User: There is a tryptophan in a loop of this target, flanked by a tyrosine, a proline and a valine, and it looks like something a binder could press against. What is the protein, and what is the starting binder?

Expert: It is a PPOX class F420-dependent oxidoreductase from Agromyces, possibly one domain of it, from a family of enzymes that use the cofactor F420 in redox chemistry. The binder is a minibinder of 67 residues, mostly two helices. Both the structures and the verdicts here come from a structure prediction model, and no assay has measured any binding.

User: Here are the two sequences we start from.
Target: MADELSRIGAETYMLLTTFRKDGTPVSTPVWVADADGELLVWTERKTGKVKRIRRDGRVTIAPCSFRGKPRGAPVDAHARLLTDEGIGRTQAAIERKYGWLGRVLTRGAARLNGPESVIGIAITR
Starting binder: VDDEEEEYRDYRVAKLLLRLIKDIKELGRAIRSAGFDRRERRILRRLIRDVRELIEHLYAFYFQFRD

Modelled complex:
């Protein structure tokens, strides 16, 4: 469903839903960028979404407001964690989409928390 | 303790950003009804859009790390 990924990746914010071991959904609005046929999310390694994806890559995605209110039905997808070169690719994609603010915020967060605190998430169908 | 301080900080960040969005929307309405000329409305409309977008970006960026 490449057109669904492209449609969602074009939105300003994406609601990323991951699942606890018992199946409970946890939804977080995230910045998202479309790159190389997949969606990329730049985040911190210590977040719950990363822990949940490490255990189980099943996720759903949807367009959302800045506060996480979904617009439309969720789409099933698979998430995998990116390290090393994947982190840099993710940050570059986010900076391209969100401009100078994206650059300031991502680089500032990485500087304050250290580069090893950063991780990328790749999402495909 | 540390969790309590973090939750309070998160609450204050959210409260501030949402209040700013509310205020910029109210300003937009007040300006439209105040009889400003075409040039002034164009400038103000552009500023309001840009500030709101900035605040929304900051909100989403901050809270994507709070799961």
């Amino acid at each position: 469903m490449a057109d669904e990924l492209s449609r969602i990746g074009a939105e300003t914010y994406m609601l990323l839903t991951t699942f606890r071991k018992d199946g409970t959904p946890v939804s977080t609005p995230v910045w998202v960028a479309d790159a190389d046929g997949e969606l990329l999310v730049w985040t911190e390694r210590k977040t719950g979404k990363v822990k949940r994806i490490r255990r189980d890559g099943r996720v759903t995605i949807a367009p959302c407001s800045f506060r996480g209110k979904p617009r439309g039905a969720p789409v099933d997808a698979h998430a995998r964690l990116l390290t090393d070169e994947g982190i840099g690719r993710t940050q570059a994609a986010i900076e391209r989409k969100y401009g100078w603010l994206g650059r300031v915020l991502t680089r500032g967060a990485a500087r304050l928390n250290g580069p090893e605190s950063v991780i990328g998430i790749a999402i495909t169908r | 303790v540390d969790d309590e301080e973090e939750e309070y900080r998160d609450y204050r960040v959210a409260k501030l950003l949402l209040r700013l969005i509310k205020d910029i929307k109210e300003l937009g309405r007040a300006i439209r009804s105040a009889g400003f000329d075409r040039r002034e409305r164009r400038i103000l409309r552009r500023l309001i859009r840009d500030v709101r977008e900035l605040i929304e970006h900051l909100y989403a960026f901050y809270f994507q790390f709070r799961d």
Which parts touch?

Expert: The tryptophan is the target's W31. Around it lie Y13, P29, V30, F66, Y98, L101 and L105, which are largely greasy or aromatic, with charged E44, K49, R52 and R67 further out. The binder covers this patch mainly with helix 2, from L54 to the chain's end at D67. Helix 1 adds L18 and I21, which rest against F66.

User: Begin with helix 1. What does L18V do?

Expert: In the parent sequence, L18 packs against the target's F66 and R67. The change is expected to hurt, so the parent stays. V18 still meets R67 but no longer F66, probably because valine is shorter and covers less greasy surface.

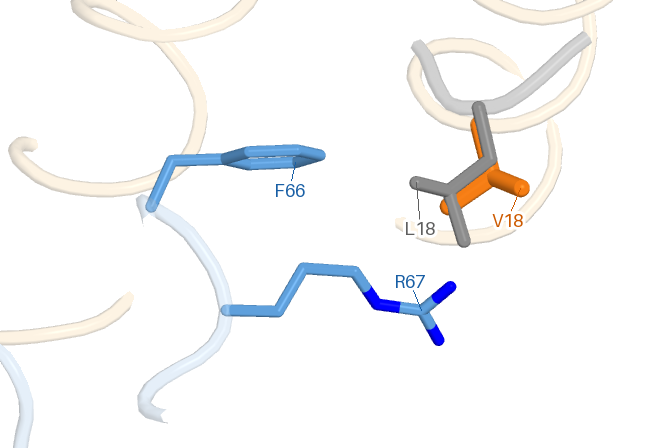
Close-up of L18V, with the old side chain in gray, the new one in orange and the target's F66 and R67 in blue. These views use one predicted model apiece and draw its polar contacts as dashes; some don't hold up in repeat predictions, and the text doesn't count them.

User: And three changes in helix 2 at once: Y59F, A60L and F63L?

Expert: Y59 lies on the target's F66 and R67, A60 touches Y13, and F63 only grazes T28. Together the changes are expected to hurt, and the parent is kept. That is surprising from the contacts alone: F59 holds its place, L60 spreads over Y13, P29, V30, W31 and F66, and L63 reaches P29. Elsewhere, L18 loses F66 and D67 loses its hydrogen bond to T28. The contacts don't settle which change is to blame.

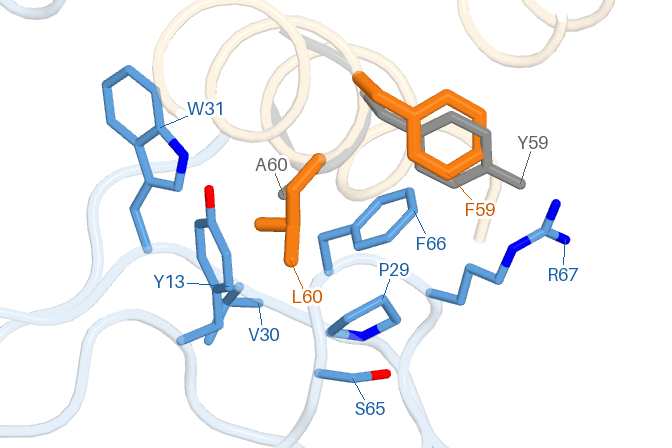
Close-up of A60L and Y59F beside the target's Y13, P29, V30, W31, S65, F66 and R67.

User: Try position 63 alone, then. F63T?

Expert: F63 sits near the end of helix 2, with only a light touch on the target's T28. By itself, F63T is expected to hurt, and the parent remains. T63 makes an equally light touch on P29, while the neighboring Q64 loses its side-chain hydrogen bond to W31's backbone. One plausible reason is that a small, polar threonine offers less greasy surface than phenylalanine.

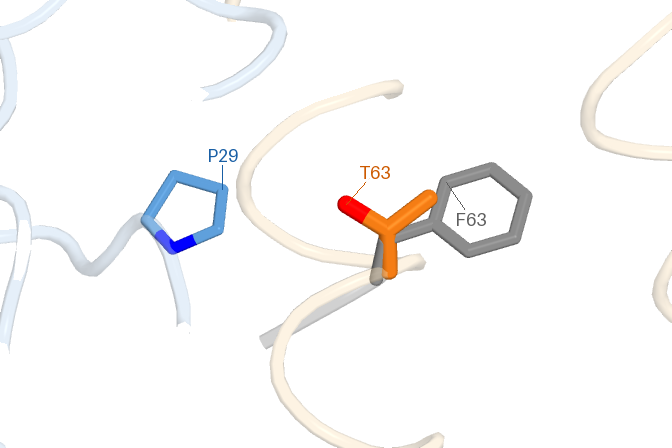
Close-up of F63T beside the target's P29.

User: What about E53L, at the start of the contact stretch?

Expert: E53 is on helix 2 at the edge of the interface, just brushing the target's Y13. Swapping its charge for a greasy side chain is expected to make no real difference, and the parent sequence stands. L53 brushes Y13 just as lightly, so there is little contact to win or lose.

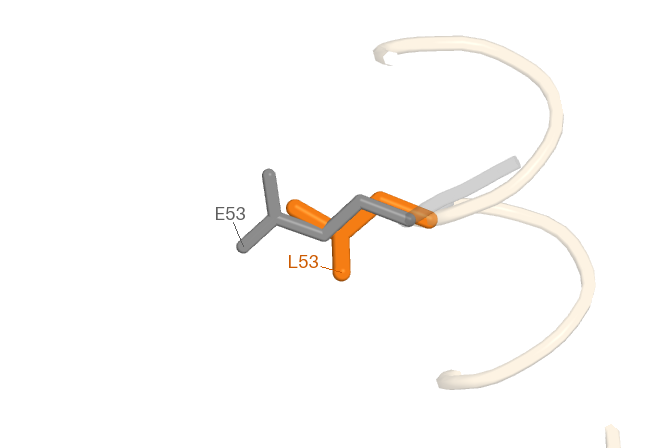
Close-up of E53L, where no target residue is close enough to be drawn.

User: Now E53L together with H57M and A60V?

Expert: H57 is central: it packs on the target's Y13, W31, Y98 and L101, its side chain hydrogen-bonds to Y13, and its backbone bonds to Y13 and W31. A60 touches only Y13. This variant, too, is predicted to land level with the parent, which is retained. M57 keeps the packing and the backbone bonds but gives up the side-chain bond, while V60 widens its reach to Y13, P29, V30, W31 and F66. The added greasy contact may offset the lost polar one.

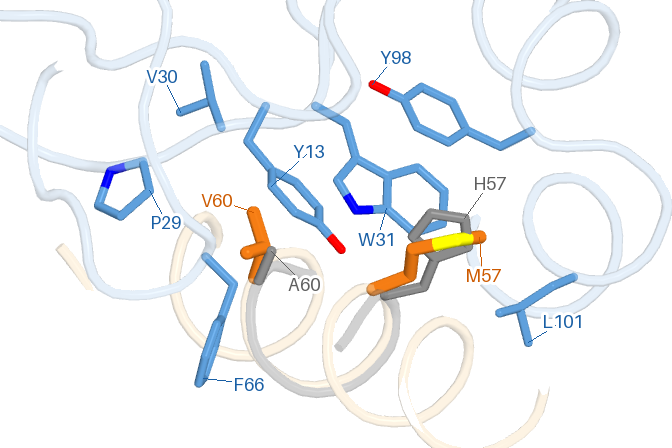
Close-up of H57M and A60V beside the target's Y13, P29, V30, W31, F66, Y98 and L101.

User: Keep H57M, but pair it with Q64E and D67Q?

Expert: Q64 packs on the target's V30 and hydrogen-bonds to W31's backbone, while its own backbone bonds to K49. D67, at the chain's end, bonds to T28 and the backbones of G48 and K49, and forms salt bridges with K49 and R52. The variant is expected to hurt badly, and the parent stays. The prediction no longer places the binder reliably, so there are no new contacts to read. Losing D67's negative charge next to K49 and R52 may contribute, but the three changes can't be separated.

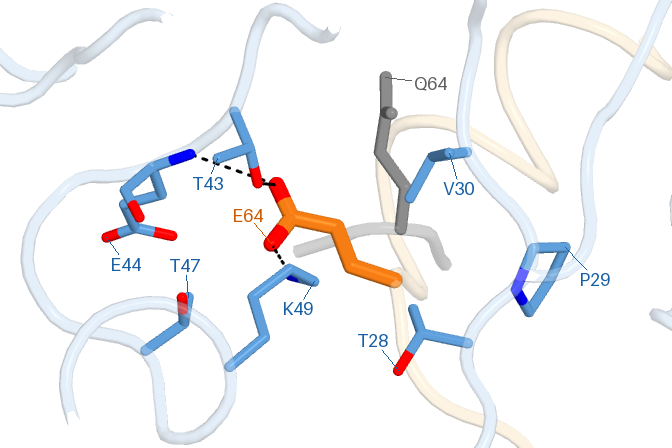
Close-up of Q64E beside the target's T28, P29, V30, T43, E44, T47 and K49.

User: Then E56D, Y59W and Q64K?

Expert: In the parent, E56 packs on the target's F66 and its backbone bonds to Y13; Y59 covers F66 and R67; Q64 has the contacts just described. Again the model finds no dependable placement, and the variant is expected to hurt severely. The parent is unchanged. K64 would bring a positive charge close to the target's K49, so repulsion is a fair suspicion, though the other two changes may share the blame.

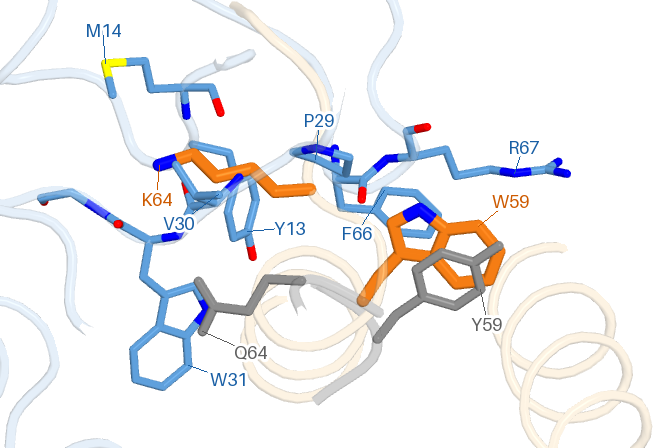
Close-up of Q64K and Y59W, with the variant laid onto the earlier design's pose, beside the target's Y13, M14, P29, V30, W31, V32, F66 and R67.

User: H57M and Q64E again, this time with F65R?

Expert: F65 packs against the target's W42, T43 and E44. This variant is expected to hurt, though not as drastically, and the parent is kept. The binder shifts on the surface. M57 keeps its backbone bonds, and E64 forms a salt bridge with K49, but R65 merely grazes S27. Arginine here seems to give up aromatic packing without finding an opposite charge, which may account for part of the loss.

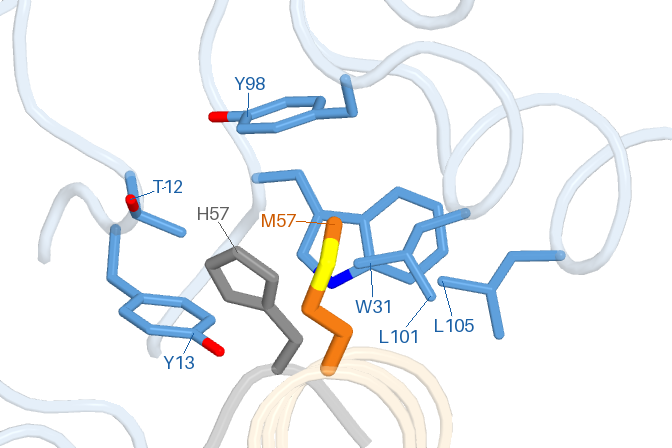
Close-up of H57M beside the target's T12, Y13, W31, Y98, L101 and L105.

User: Away from the interface, what does E7A do?

Expert: E7 is near the start of helix 1, in a run of acidic residues, with no lasting contact to the target. Removing its charge is expected to help, so A7 is carried forward into a new parent sequence. A7 doesn't touch the target either, and the model even drops L54's packing on L101 and Q64's bond to W31's backbone. The contacts therefore don't explain the gain; less repulsion among the binder's crowded negative charges is one possibility.

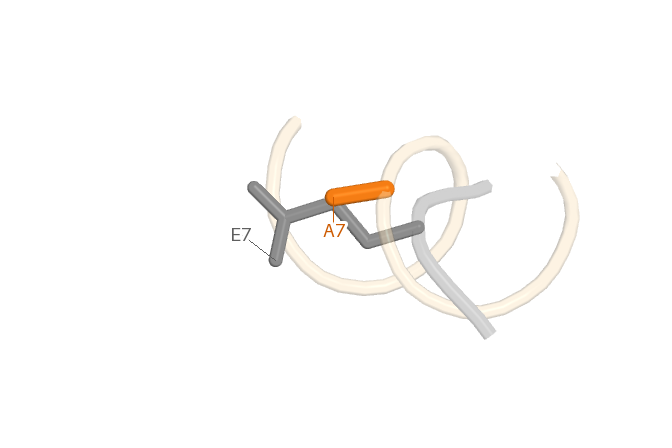
Close-up of E7A, where no target residue is close enough to be drawn.

User: On that parent, H57M and A60V with D67T?

Expert: H57 still packs on the target's Y13, Y98 and L101 with its hydrogen bonds in place, A60 touches Y13, and D67 holds its bonds and salt bridges around K49 and R52. The combination is expected to help, and all three changes join the parent. M57 packs on Y13, W31, Y98 and L101, V60 again covers five residues, and Q64 regains its bond to W31's backbone. T67 makes only light touches. Broader greasy contact from V60 is a likely contributor, but M57 and V60 gave no gain alongside E53L on the earlier parent, so the credit stays shared.

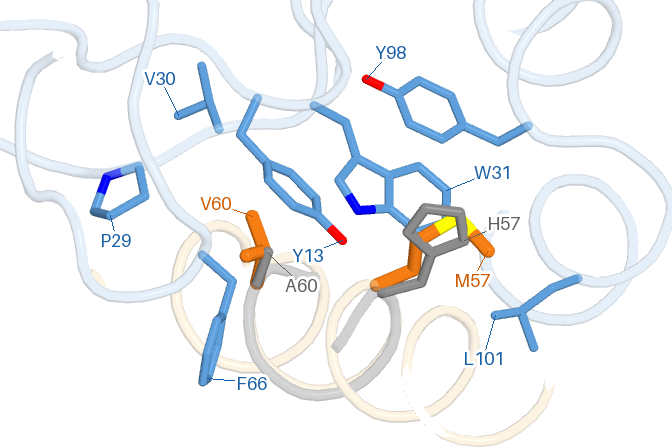
Close-up of H57M and A60V on the newer parent, beside the target's Y13, P29, V30, W31, F66, Y98 and L101.

User: F36G, in the loop between the helices?

Expert: F36 makes no lasting contact with the target. Even so, F36G is expected to hurt a great deal, and the parent stays. G36 touches nothing on the target, and most of the interface survives, with F63 even gaining T28 and P29, although L18 loses R67 and M57 loses W31. The likely reason lies inside the binder: glycine has no side chain to replace a large greasy ring that may help hold the helices together.

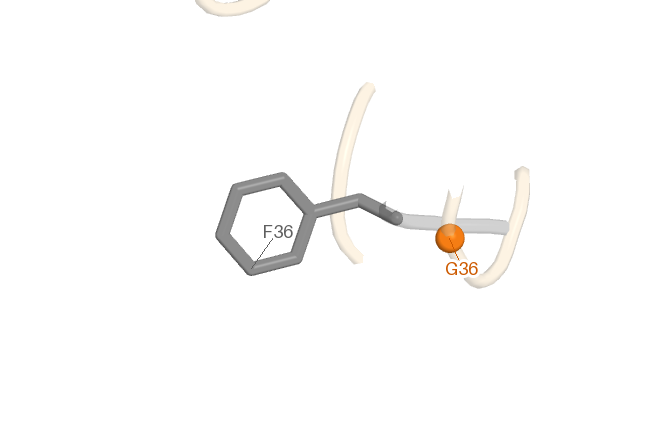
Close-up of F36G, with the old binder laid onto the new pose and no target residue close enough to be drawn.

User: Three changes in the middle of helix 2: M57L, L58I and V60Y?

Expert: M57 and V60 have the broad contacts just described, and L58 packs on the target's L105. The variant is expected to hurt badly, leaving the parent as it was. L57 loses Y98, L101 and its backbone bond to W31, though it gains L105. I58 loses its contact altogether. Y60 bonds to W31's backbone but lets go of P29 and F66. Reduced greasy contact is a reasonable explanation for the set, not for any one change.

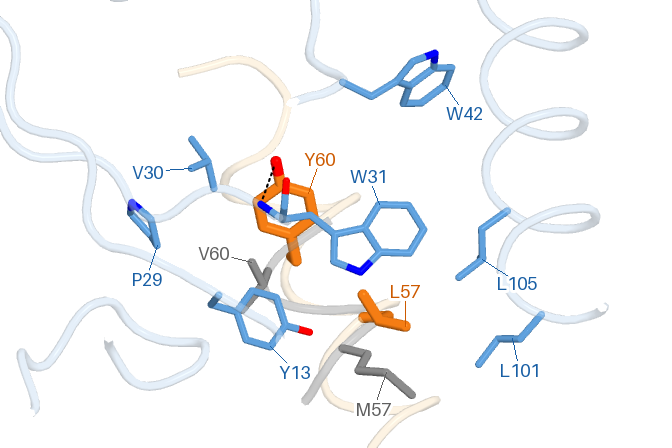
Close-up of M57L and V60Y beside the target's Y13, P29, V30, W31, W42, L101 and L105.

User: A14R, F61Y and F65R?

Expert: A14, on helix 1, doesn't touch the target. F61 packs on W31, W42, L105, T106 and A109, and F65 on W42, T43, E44, A109 and V118. Together the changes are expected to help, and all three are carried forward. Y61 stays on W31, W42 and A109 and adds hydrogen bonds to the target's E44 and N113. R65 forms a salt bridge with E44, and R14 stays clear of the target. Polar and charged partners for E44 probably matter here, though A14R's share is unknown.

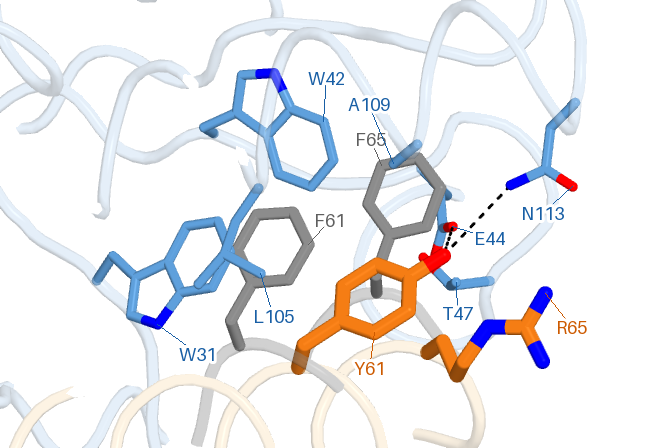
Close-up of F61Y and F65R beside the target's W31, W42, E44, T47, L105, A109 and N113.

User: With those in place, E40P, E53L and Y62F?

Expert: E40 and Y62 have no steady contact with the target, and E53 only skims Y13 and L101. No real change is expected, so the parent holds. P40 and F62 remain out of contact, while L53 now packs on L101. That small greasy gain seems to count for little at the edge.

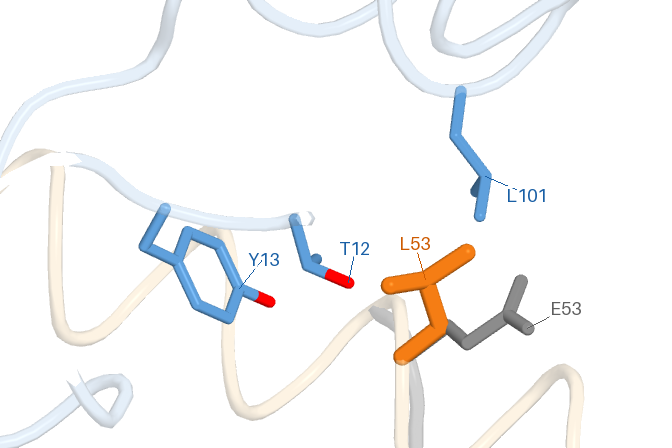
Close-up of E53L beside the target's T12, Y13 and L101.

User: E56P, Y59F and Q64L?

Expert: In this parent, E56 hydrogen-bonds to the target's Y13 and packs on Y13 and F66. Y59 lies on F66 and R67, and Q64 bonds to T43 and K49. The variant is expected to hurt severely, with no trustworthy placement of the binder, and the parent is kept. Proline tends to disrupt a helix and leucine can't replace Q64's side-chain hydrogen bonds, so either could be responsible.

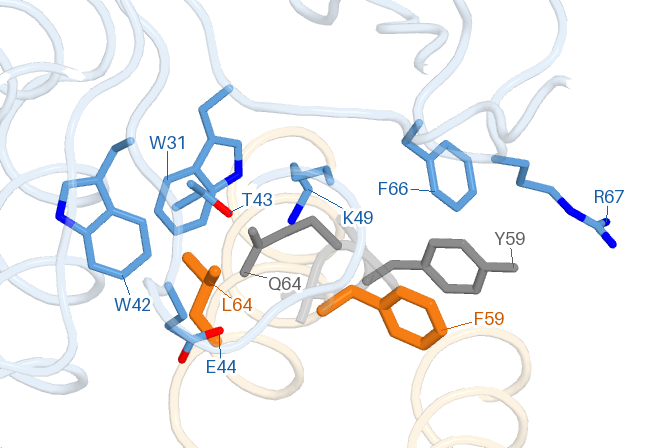
Close-up of Q64L and Y59F, with the variant laid onto the earlier design's pose, beside the target's W31, W42, T43, E44, K49, F66 and R67.

User: T67Y on its own?

Expert: T67 packs on and hydrogen-bonds to the target's T28, while its backbone bonds to K49 and R52. T67Y is expected to hurt, so T67 stays. Y67 keeps those backbone bonds and adds one to G48, but loses T28; nearby, E56 loses its bond to Y13. The bulky ring probably fits less well where a small hydroxyl side chain sat.

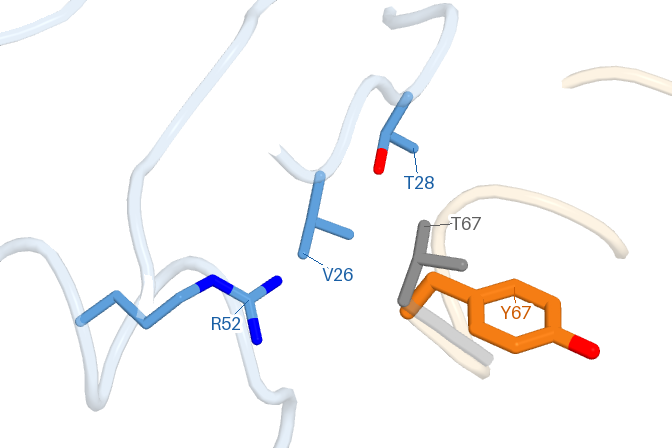
Close-up of T67Y beside the target's V26, T28 and R52.

User: D23K, R49K and E53L?

Expert: D23 and R49 don't touch the target, and E53 grazes Y13 and L101. The model expects no meaningful difference, and the parent is unchanged. K23 and K49 stay out of contact. L53 packs on L101 while M57 lets go of it, so one greasy contact seems merely to replace another.

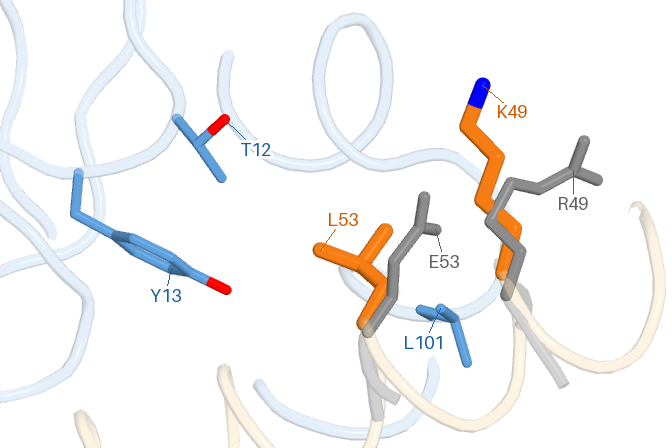
Close-up of E53L and R49K beside the target's T12, Y13 and L101.

User: E56G, Y61H and R65L?

Expert: E56 bonds to the target's Y13 and packs on Y13 and F66; Y61 packs on W31, W42, E44 and A109 and bonds to E44 and N113; R65 pairs with E44. Changing all three is expected to hurt badly, and the parent remains. G56 keeps only a backbone bond to Y13, and H61 keeps W31 and gains L105 but loses the rest. L65 packs on W42, T43 and E44 without the salt bridge. Leaving E44 without its polar and charged partners is a likely part of the cost.

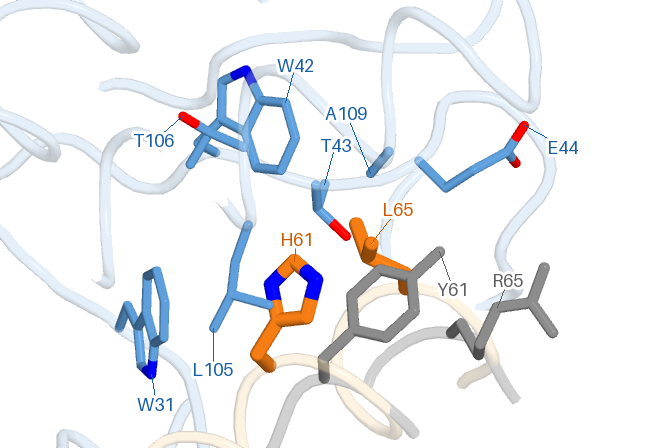
Close-up of Y61H and R65L beside the target's W31, W42, T43, E44, L105, T106 and A109.

User: And L16A, E53L and F63T?

Expert: L16 has no steady target contact, E53 skims Y13 and L101, and F63 packs on P29. The variant is expected to perform about the same, so nothing is carried forward. A16 stays out of contact, L53 packs on L101, and T63 still reaches P29. That preserved contact may be why F63T costs less here than it did alone on the first parent.

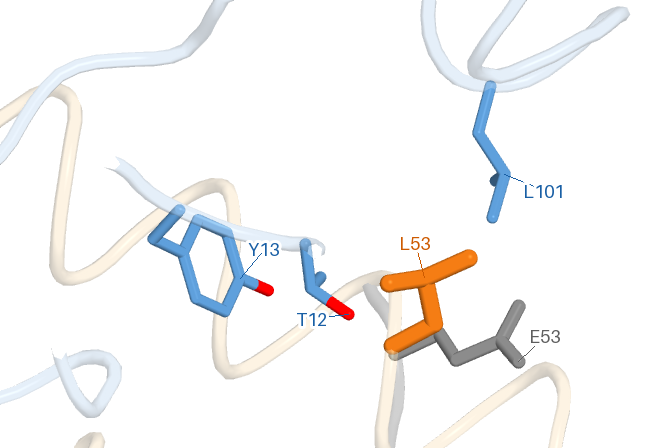
Close-up of E53L beside the target's T12, Y13 and L101.

User: So which design comes out on top?

Expert: The parent sequence that carries E7A, H57M, A60V, D67T, A14R, F61Y and F65R. It is predicted to be far better than the starting design, and its modelled interface is confident.
Best design: VDDEEEAYRDYRVRKLLLRLIKDIKELGRAIRSAGFDRRERRILRRLIRDVRELIEMLYVYYFQRRT

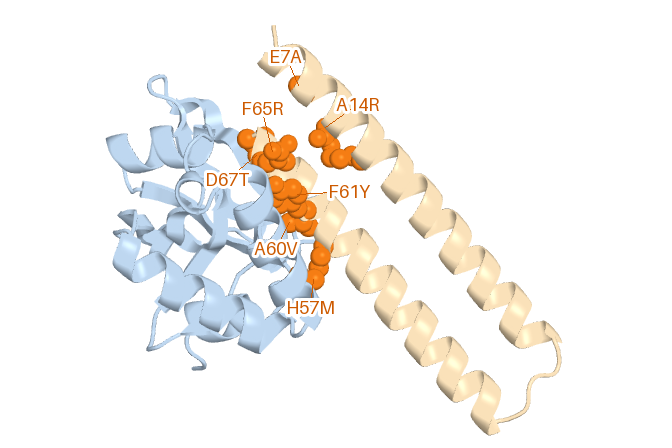
The whole final complex, with the target in pale blue, the binder in pale orange and the side chains that differ from the start as orange spheres.

User: What does this target want from a binder?

Expert: The predictions favor a greasy helix face over the target's Y13, W31, F66, Y98, L101 and L105, with polar and charged groups placed to meet its rim.

At the center, the best design has M57 and V60. Valine covers five target residues; leucine and tyrosine there appear only in variants expected to hurt, always with other changes. L54 and L58 add greasy contact on L101 and L105. L18 should stay long enough to reach F66, since L18V hurts on its own. Y59 covers F66 and R67, and every variant that replaces it is expected to hurt, though never in isolation.

Toward E44, the favored pair is Y61 and R65, an aromatic ring with a hydroxyl and a positive charge. R65 is no guarantee: in an earlier, shifted pose it missed E44. Near K49, an uncharged, hydrogen-bonding Q64 is the safest reading, because glutamate, lysine and leucine all came in losing combinations. E56 follows the same pattern against aspartate, proline and glycine. At position 67, a small T67 that meets T28 is favored over a bulky tyrosine.

Some positions matter little or indirectly. E53L changes nothing alone. F63T hurts alone on the first parent but is tolerated in a later combination. F36 deserves protection despite never touching the target, and E7A helps from outside the interface, so the binder's own stability and charge deserve attention too.